The target is a DUF5105 domain-containing protein from Bacillus.

Target sequence: MSKLTGEDGKQFNEAMAEKVRKAVLYNYEGVSSITEESVDNYFKNFKEAIRQKVKFETNVVYIDGEGKTAGVEIKSKPILISSLRTKVEDEQKRILSENPSISNPKLIKQLHDYSSSILLEAEISSTEESVRVDMYNKGDDKWHINGEDITKLPRILYKP

Starting binder sequence: RRVRLIYRSFESLEELERFMREKKREFIRRRGFPPDDPEGLRRANENHALLPLIIYGDDKVYPIYLEIED

Folding the sequences together gives this model.
């Protein structure tokens, strides 16, 4: 199950990063305080936060008679993203209190860098969330989540 | 100056992009720039930022949007 967070986290991060890159390139064409490197760093830190903070419990609900497919219930206590929002607000107030004449580009960069740096400080939900996924074995001794069920994973990884 | 952090949810990335575009268009118009002016857009981008963006299970998006009003 540790493969679940590595592989699925990578796929999720890549799709999410591509959507954000397109938005950044389109909406900031010509001038941007938000760069591709800053986006990549955010997703790197987010993936590491999932790896360190999310613990999975699994329960095999069924295995078919051929042994090549399984239904698996996956439970975890997801990361509470909302705790990061409060931290960003507090940091914005601190920066402006200490440097009231800070330039807008510098303020934006400091807040973005801060937001990327605090992902490991996020709180974890006290409530378990669960999803049920179908998995299959391609004969390589590795179990893979059915592609249609990959979209269920955010519900047990983090909450907004 | 005044700094706002907007935590609003959006039903899609497209809806978020529309929201951001409208905010910047209003800023550009208020500052007296033409709608497609590169300098107006550059200044709008210096006063607006898309901080961390979370895409949740139903393609909903949860950004932290920063808005600076001079």
């Amino acid at each position: 199950m540790s493969k679940l967070t590595g592989e699925d986290g990578k796929q999720f991060n890549e799709a999410m990063a591509e959507k954000v890159r397109k938005a950044v390139l389109y909406n900031y064409e010509g001038v941007s305080s938000i760069t591709e490197e800053s986006v990549d760093n955010y997703f790197k830190n987010f993936k590491e936060a999932i790896r360190q903070k999310v613990k999975f419990e699994t329960n095999v609900v069924y295995i078919d008679g051929e042994g090549k497919t399984a239904g698996v219930e996956i439970k975890s206590k997801p990361i509470l993203i909302s705790s990061l929002r409060t931290k960003v607000e507090d940091e914005q107030k601190r920066i402006l209190s200490e440097n009231p004449s800070i330039s807008n580009p510098k303020l934006i960069k400091q807040l973005h860098d801060y937001s990327s740096s605090i992902l490991l400080e996020a709180e974890i939900s006290s409530t378990e969330e669960s999803v049920r996924v179908d998995m299959y074995n391609k004969g390589d001794d590795k179990w893979h989540i059915n592609g249609e069920d990959i979209t269920k994973l955010p519900r047990i990884l983090y909450k907004p | 100056r005044r700094v706002r952090l907007i935590y609003r949810s959006f039903e899609s990335l497209e809806e978020l992009e529309r929201f951001m575009r409208e905010k910047k268009r209003e800023f550009i118009r208020r500052r007296g720039f033409p709608p497609d002016d590169p300098e107006g857009l550059r200044r709008a981008n210096e006063n607006h930022a898309l901080l961390p963006l979370i895409i949740y299970g139903d393609d909903k998006v949860y950004p932290i949007y920063l808005e600076i009003e001079d």

The structures here are all predicted, and each verdict on binding is computed from them rather than measured.

What happens when the starting binder, our first baseline, takes the edits R1M, N45G and A49V?

Prediction: Binding is greatly reduced, and the candidate cannot be placed reliably on the target. In the baseline, binder R1 hydrogen-bonds to target N104 and the backbone of P100 and I102, while binder A49 rests against target I108. Methionine lacks arginine's polar tip and valine needs more room than alanine, so either edit could contribute.

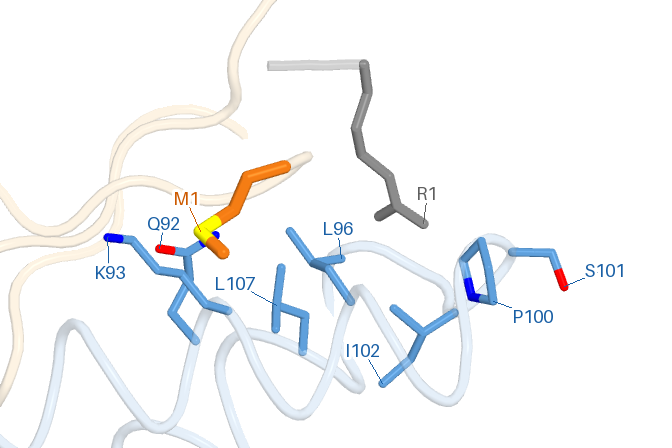
R1M laid onto the baseline pose near target P100 and I102, with the old side chain gray, the new one orange and target residues blue. In every panel, a dashed line is a polar contact in that particular model; some don't hold up in repeat predictions, and the text doesn't count them.

How does the binder fare with K24F, D58R and L66E?

Prediction: It is expected to be a much weaker binder, with no dependable pose. Phenylalanine cannot supply K24's hydrogen bond to the backbone of target N27. L66E also puts a charge where leucine met target I108 and L111, plausibly a costly exchange in a hydrophobic patch.

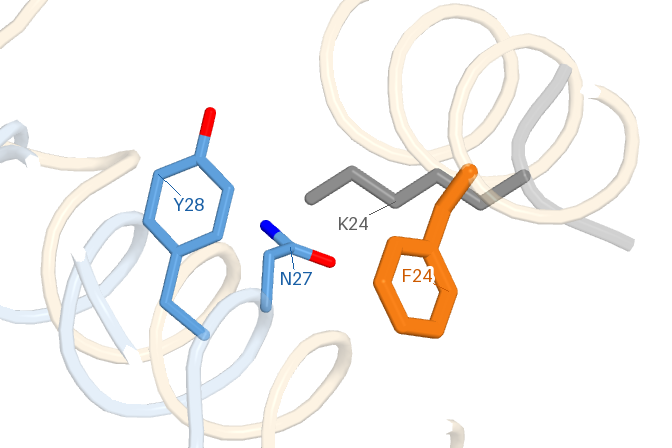
K24F laid onto the baseline pose beside target N27 and Y28.

What about K24E, R42K and I55V?

Prediction: This candidate comes out behind. The binder shifts, and E24 loses the bond to target N27. Binder I55 lay against target M16 and made a backbone hydrogen bond to Y158, whereas the shorter valine only grazes them. These losses may outweigh K42's closer contact with target V31.

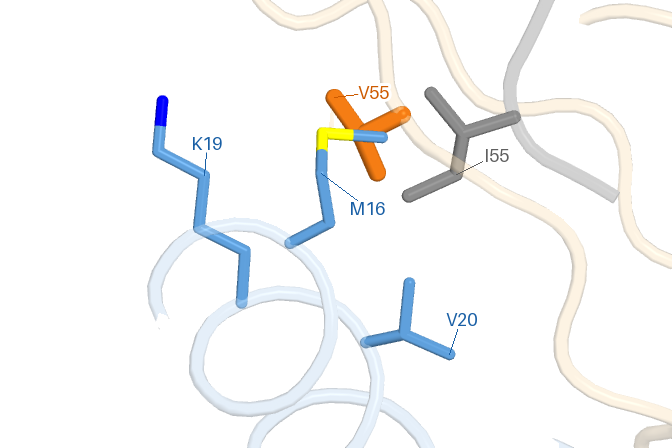
I55V with target M16, K19 and V20.

Is there room for L13M and L53F?

Prediction: The pair is predicted to impair binding. Binder residues 13 and 53 leave target K19 and V20, respectively, and both meet A23, which binder E17 gives up for Y26. F53 gains a backbone hydrogen bond to target Y42, but binder Y7 loses its bond to the R85 backbone. The larger ring may be displacing its neighbours.

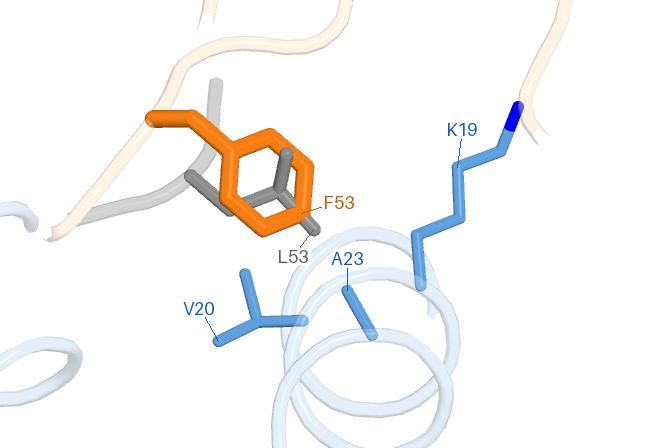
L53F with target K19, V20 and A23.

What do E17T, L41A and G57K do together?

Prediction: Predicted binding is essentially unchanged, so the baseline stays. Binder G57 only brushed the target, while lysine stretches along target P154, R155, Y158 and P160 and hydrogen-bonds to the Y158 backbone. Binder residue 17 moves from target A23 to Y26, and Y7 again loses its bond to target R85. Gains and losses may cancel.

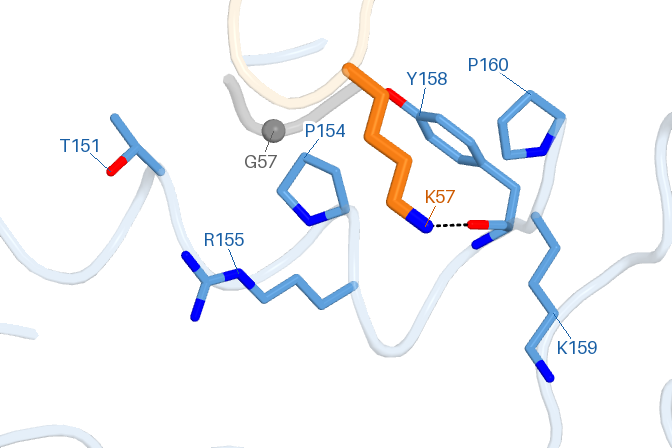
G57K with target P154, R155, Y158 and P160.

Do the conservative edits R42K and I64L matter?

Prediction: The candidate is expected to be a weaker binder. L64 gains a contact with target V88, and K42 loses arginine's faint touch on V31. Elsewhere, binder Y7 loses its bond to target R85 and binder E17 leaves target A23. The local changes offer no clear explanation.

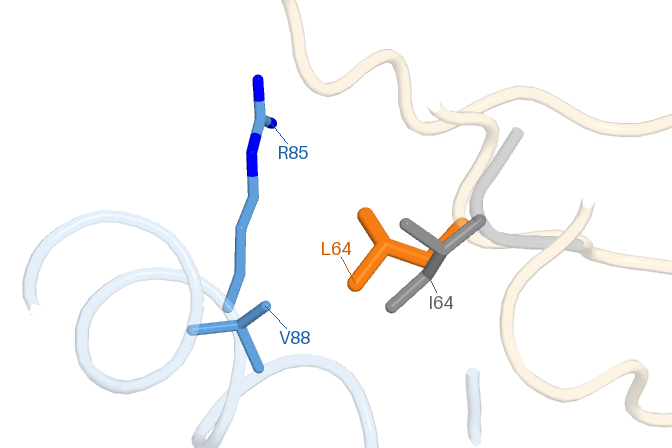
I64L with target R85 and V88.

Where do Y7L, E17D and D70E leave the binder?

Prediction: They put it behind the baseline. Binder Y7 lay along target R85 and bonded to its backbone, while leucine meets S82 instead. D17 trades target A23 for Y26, and E70 keeps the hydrogen bond to target N104. Leaving R85 may be part of the cost.

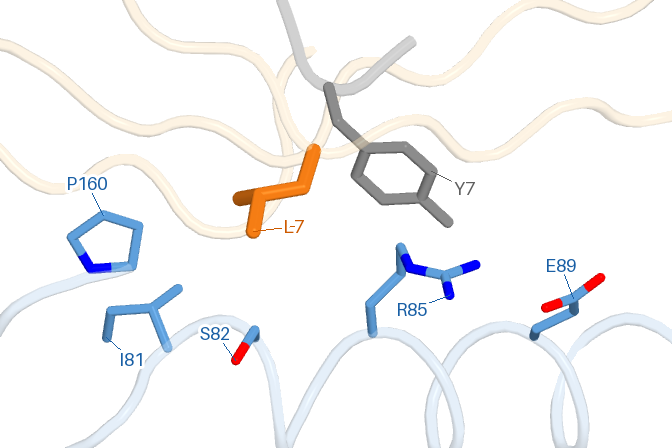
Y7L with target I81, S82 and R85.

How does the interface respond to L51H, L53Y and I64A?

Prediction: Predicted binding falls sharply. The binder moves, with H51 keeping target H112 but exchanging L111 for Y42 and S115, and Y53 swapping target V20 for I81. Binder residue 64 has no lasting contact before or after. Two polar rings may fit poorly where leucines met largely hydrophobic surface.

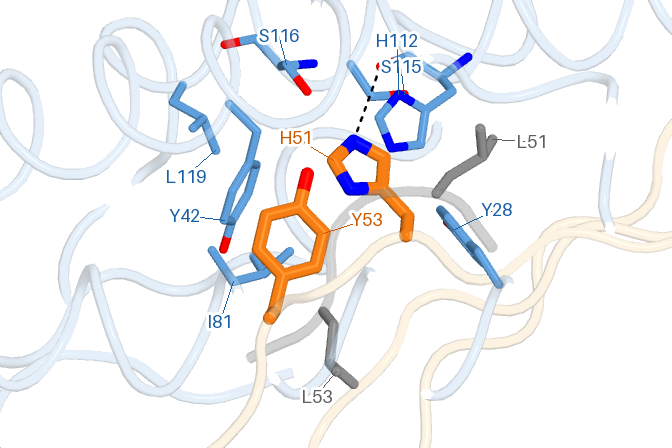
L53Y and L51H with target Y42, I81, H112 and S115.

What follows from E17R, E46R and D59L?

Prediction: The candidate comes out far behind, without a trustworthy pose. Binder E17 touched target A23, binder E46 touched target P105, and D59 had no regular partner. Removing three negative charges and adding two positive ones might be unfavorable near target lysines such as K19 and K106, though the contacts cannot settle this.

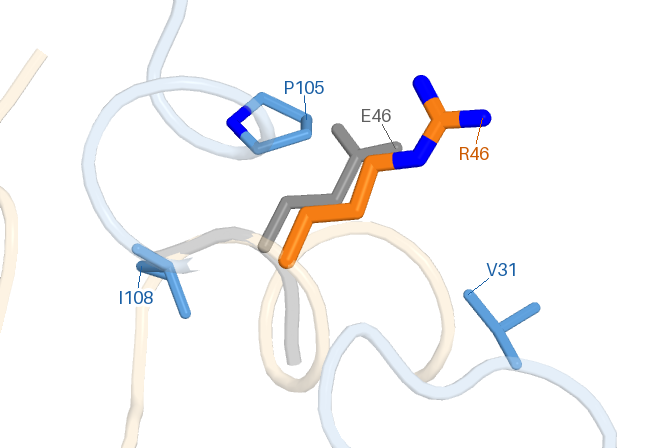
E46R laid onto the baseline pose near target V31, P105 and I108.

Can the binder accommodate Y7W, R42L and I64D?

Prediction: These edits are predicted to impair binding severely, and no reliable complex emerges. Tryptophan adds bulk where Y7 met target R85, while binder residues 42 and 64 had little contact to lose. Crowding is possible, as is disruption of the binder's own fold by the new aspartate.

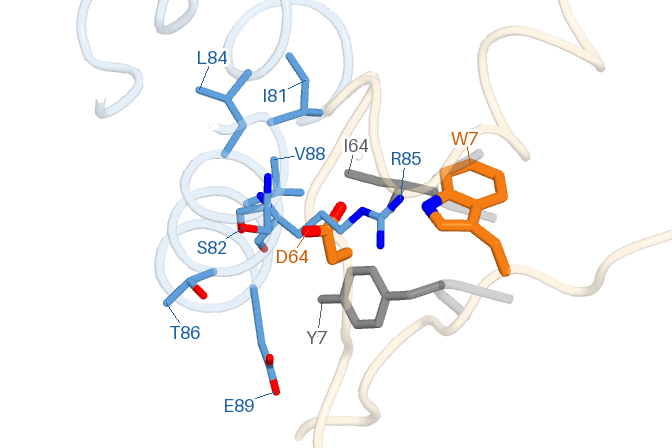
Y7W and I64D laid onto the baseline pose near target R85, V88 and E89.

What is the effect of V3E with L13F?

Prediction: A much weaker binder is expected. Binder V3 nestled among target Q92, L96 and L107, and glutamate retains only L96. F13 extends its reach from target K19 to V20 and A23, but binder I68 loses target I108. A charge beside two leucines is a plausible liability.

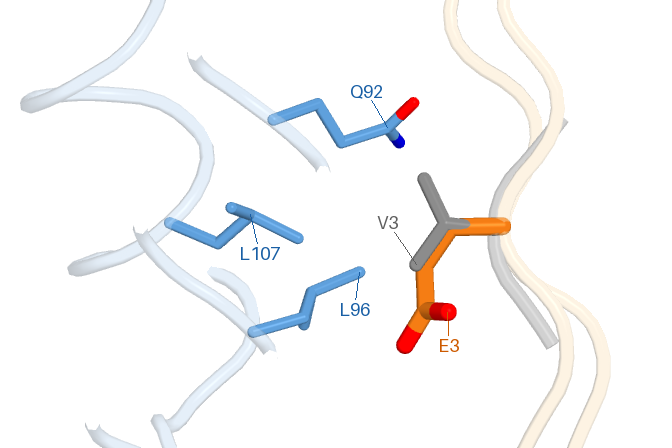
V3E with target Q92, L96 and L107.

And if the edits are R1E and N47P?

Prediction: Predicted binding is heavily reduced. The pose changes, and E1 makes a backbone hydrogen bond to target Q92 in place of arginine's bonds to P100, I102 and N104. P47 loses asparagine's bond to target N104, and proline may also distort the binder's helix. Binder R2 picks up the target I102 backbone, apparently without compensating.

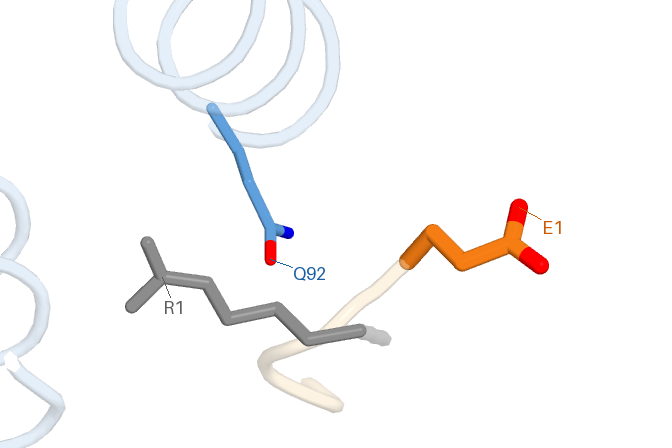
R1E beside target Q92, with the old binder laid onto the new pose.

How do E17M, I54V and G57Y compare with the baseline?

Prediction: This candidate comes out ahead and becomes the new baseline. Y57 covers target P154, R155, Y158 and P160, a surface that glycine hardly reached. M17 moves from target A23 to K22 and Y26, and V54 leaves target I81 and Y158 for V20 and a backbone hydrogen bond to Y42. Binder L50 also gains target A23 and V24, and binder L53 gains target L84.

Broader hydrophobic contact may explain the gain. Lysine at binder position 57 reached the same target residues with no net benefit, so a ring may suit these prolines and tyrosine better, but no edit here is tested alone.

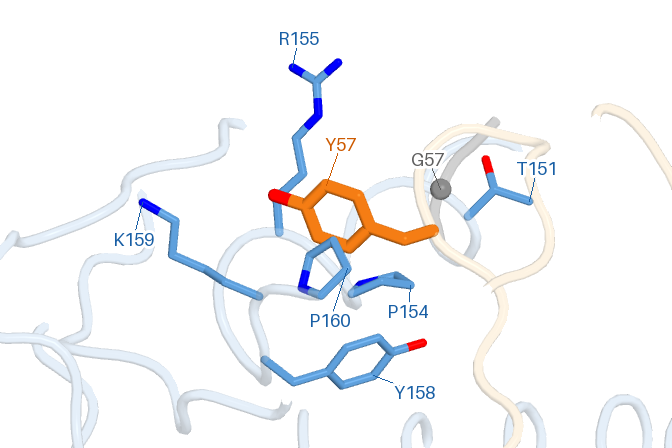
G57Y with target P154, R155, Y158 and P160.

From this baseline, what do L53I and I55S change?

Prediction: Binding is predicted to be far weaker. Binder I55 now sits against target F46, I81, Y158 and P160, and serine only skims P154 and Y158. The binder shifts, with I53 leaving target Y42 and L84 for F46, I81 and Y158. A small polar residue probably cannot fill isoleucine's hydrophobic site.

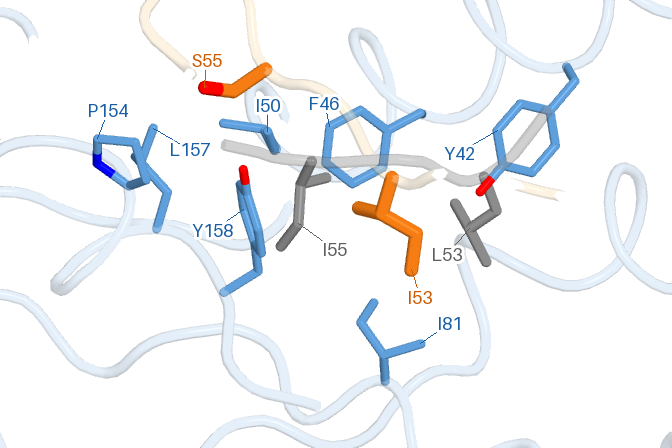
I55S and L53I with target Y42, F46, I81 and Y158, the old binder laid onto the new pose.

What comes of Y7T and L53M?

Prediction: Predicted binding is improved, and both edits join the baseline. M53 keeps target Y42 and L84 and adds I81. T7 stays against target R85 but gives up the bond that tyrosine made to E89 in the previous baseline, and a few hydrophobic contacts lapse elsewhere. Flexible, unbranched methionine may fit better than the rings or isoleucine tried at 53, although threonine could share the credit.

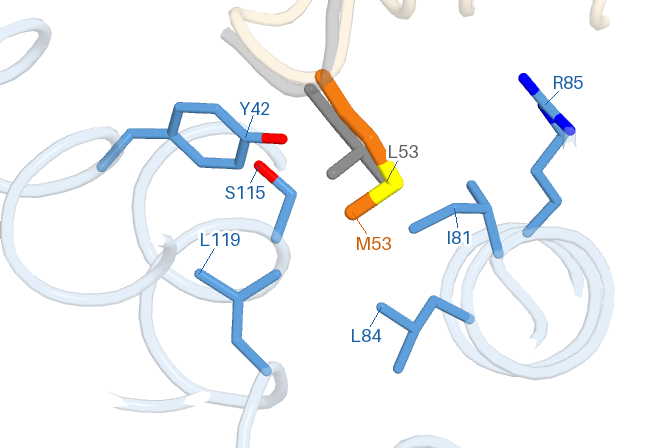
L53M with target Y42, I81 and L84.

What happens with L5Q and L51E?

Prediction: The candidate falls far behind and has no credible pose. Binder L5 lay against target E89, and binder L51 against target L111 and H112. Both replacements are polar. Together with the histidine result, this suggests that position 51 needs a nonpolar side chain, though neither edit there came alone.

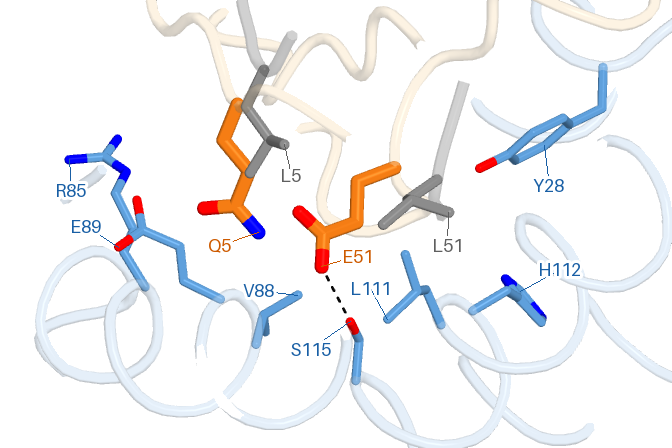
L51E and L5Q with target E89, L111 and H112.

How do I55Y and P63A play out?

Prediction: Predicted binding stays about level, and neither edit is kept. Y55 retains target I81 and Y158 while trading F46 for P160, and A63 loses proline's slight touch on target R85. Contacts elsewhere both appear and vanish. Given the valine and serine results, position 55 may chiefly need enough bulk.

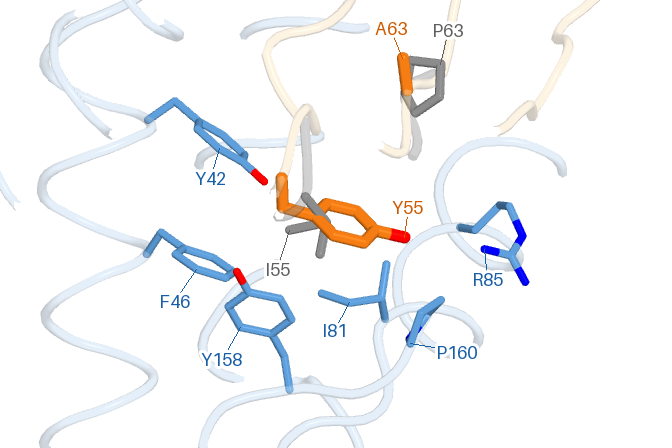
I55Y and P63A with target F46, I81, R85, Y158 and P160.

The best design carries Y7T, E17M, L53M, I54V and G57Y. It has a confidently modelled interface and is predicted to bind far better than the start.

Final binder sequence: RRVRLITRSFESLEELMRFMREKKREFIRRRGFPPDDPEGLRRANENHALLPMVIYYDDKVYPIYLEIED

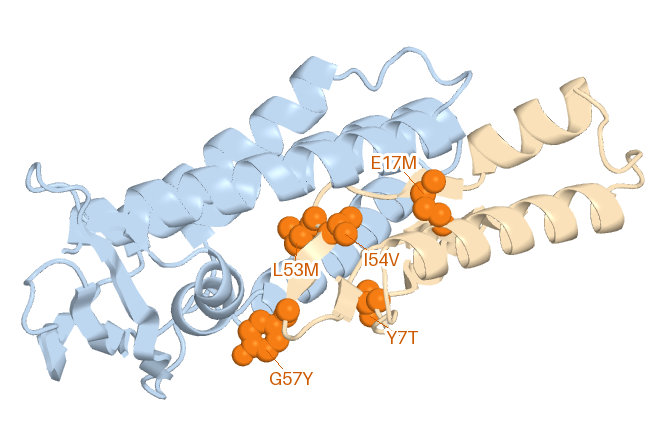
The final complex, with the target pale blue, the binder pale orange and side chains that differ from the start as orange spheres.

Since edits always came in groups, preferences at single positions are inferences. The predictions favor a largely hydrophobic run from binder position 50 to 57. That means leucine at 50 against target A23 and V24, leucine at 51 against L111 and H112, methionine at 53 among Y42, I81 and L84, and valine at 54 against V20. A substantial side chain suits binder position 55 beside target I81 and Y158, and tyrosine suits 57 over the target's P154 to P160 stretch.

Around this core, the predictions favor nonpolar binder residues at 3, 17 and 66, facing target Q92, Y26 and L111 respectively, with threonine at 7 beside target R85. They also favor keeping the polar anchors: binder R1 to the target's P100 to N104 segment, K24 to target N27, and N47 to target N104. Binder D58 adds a salt bridge to target R155.

The changes to avoid, as far as the predictions go, are negative charges at binder positions 3, 51 and 66, rings or isoleucine at 53, a smaller side chain at 55, and replacement of the anchors.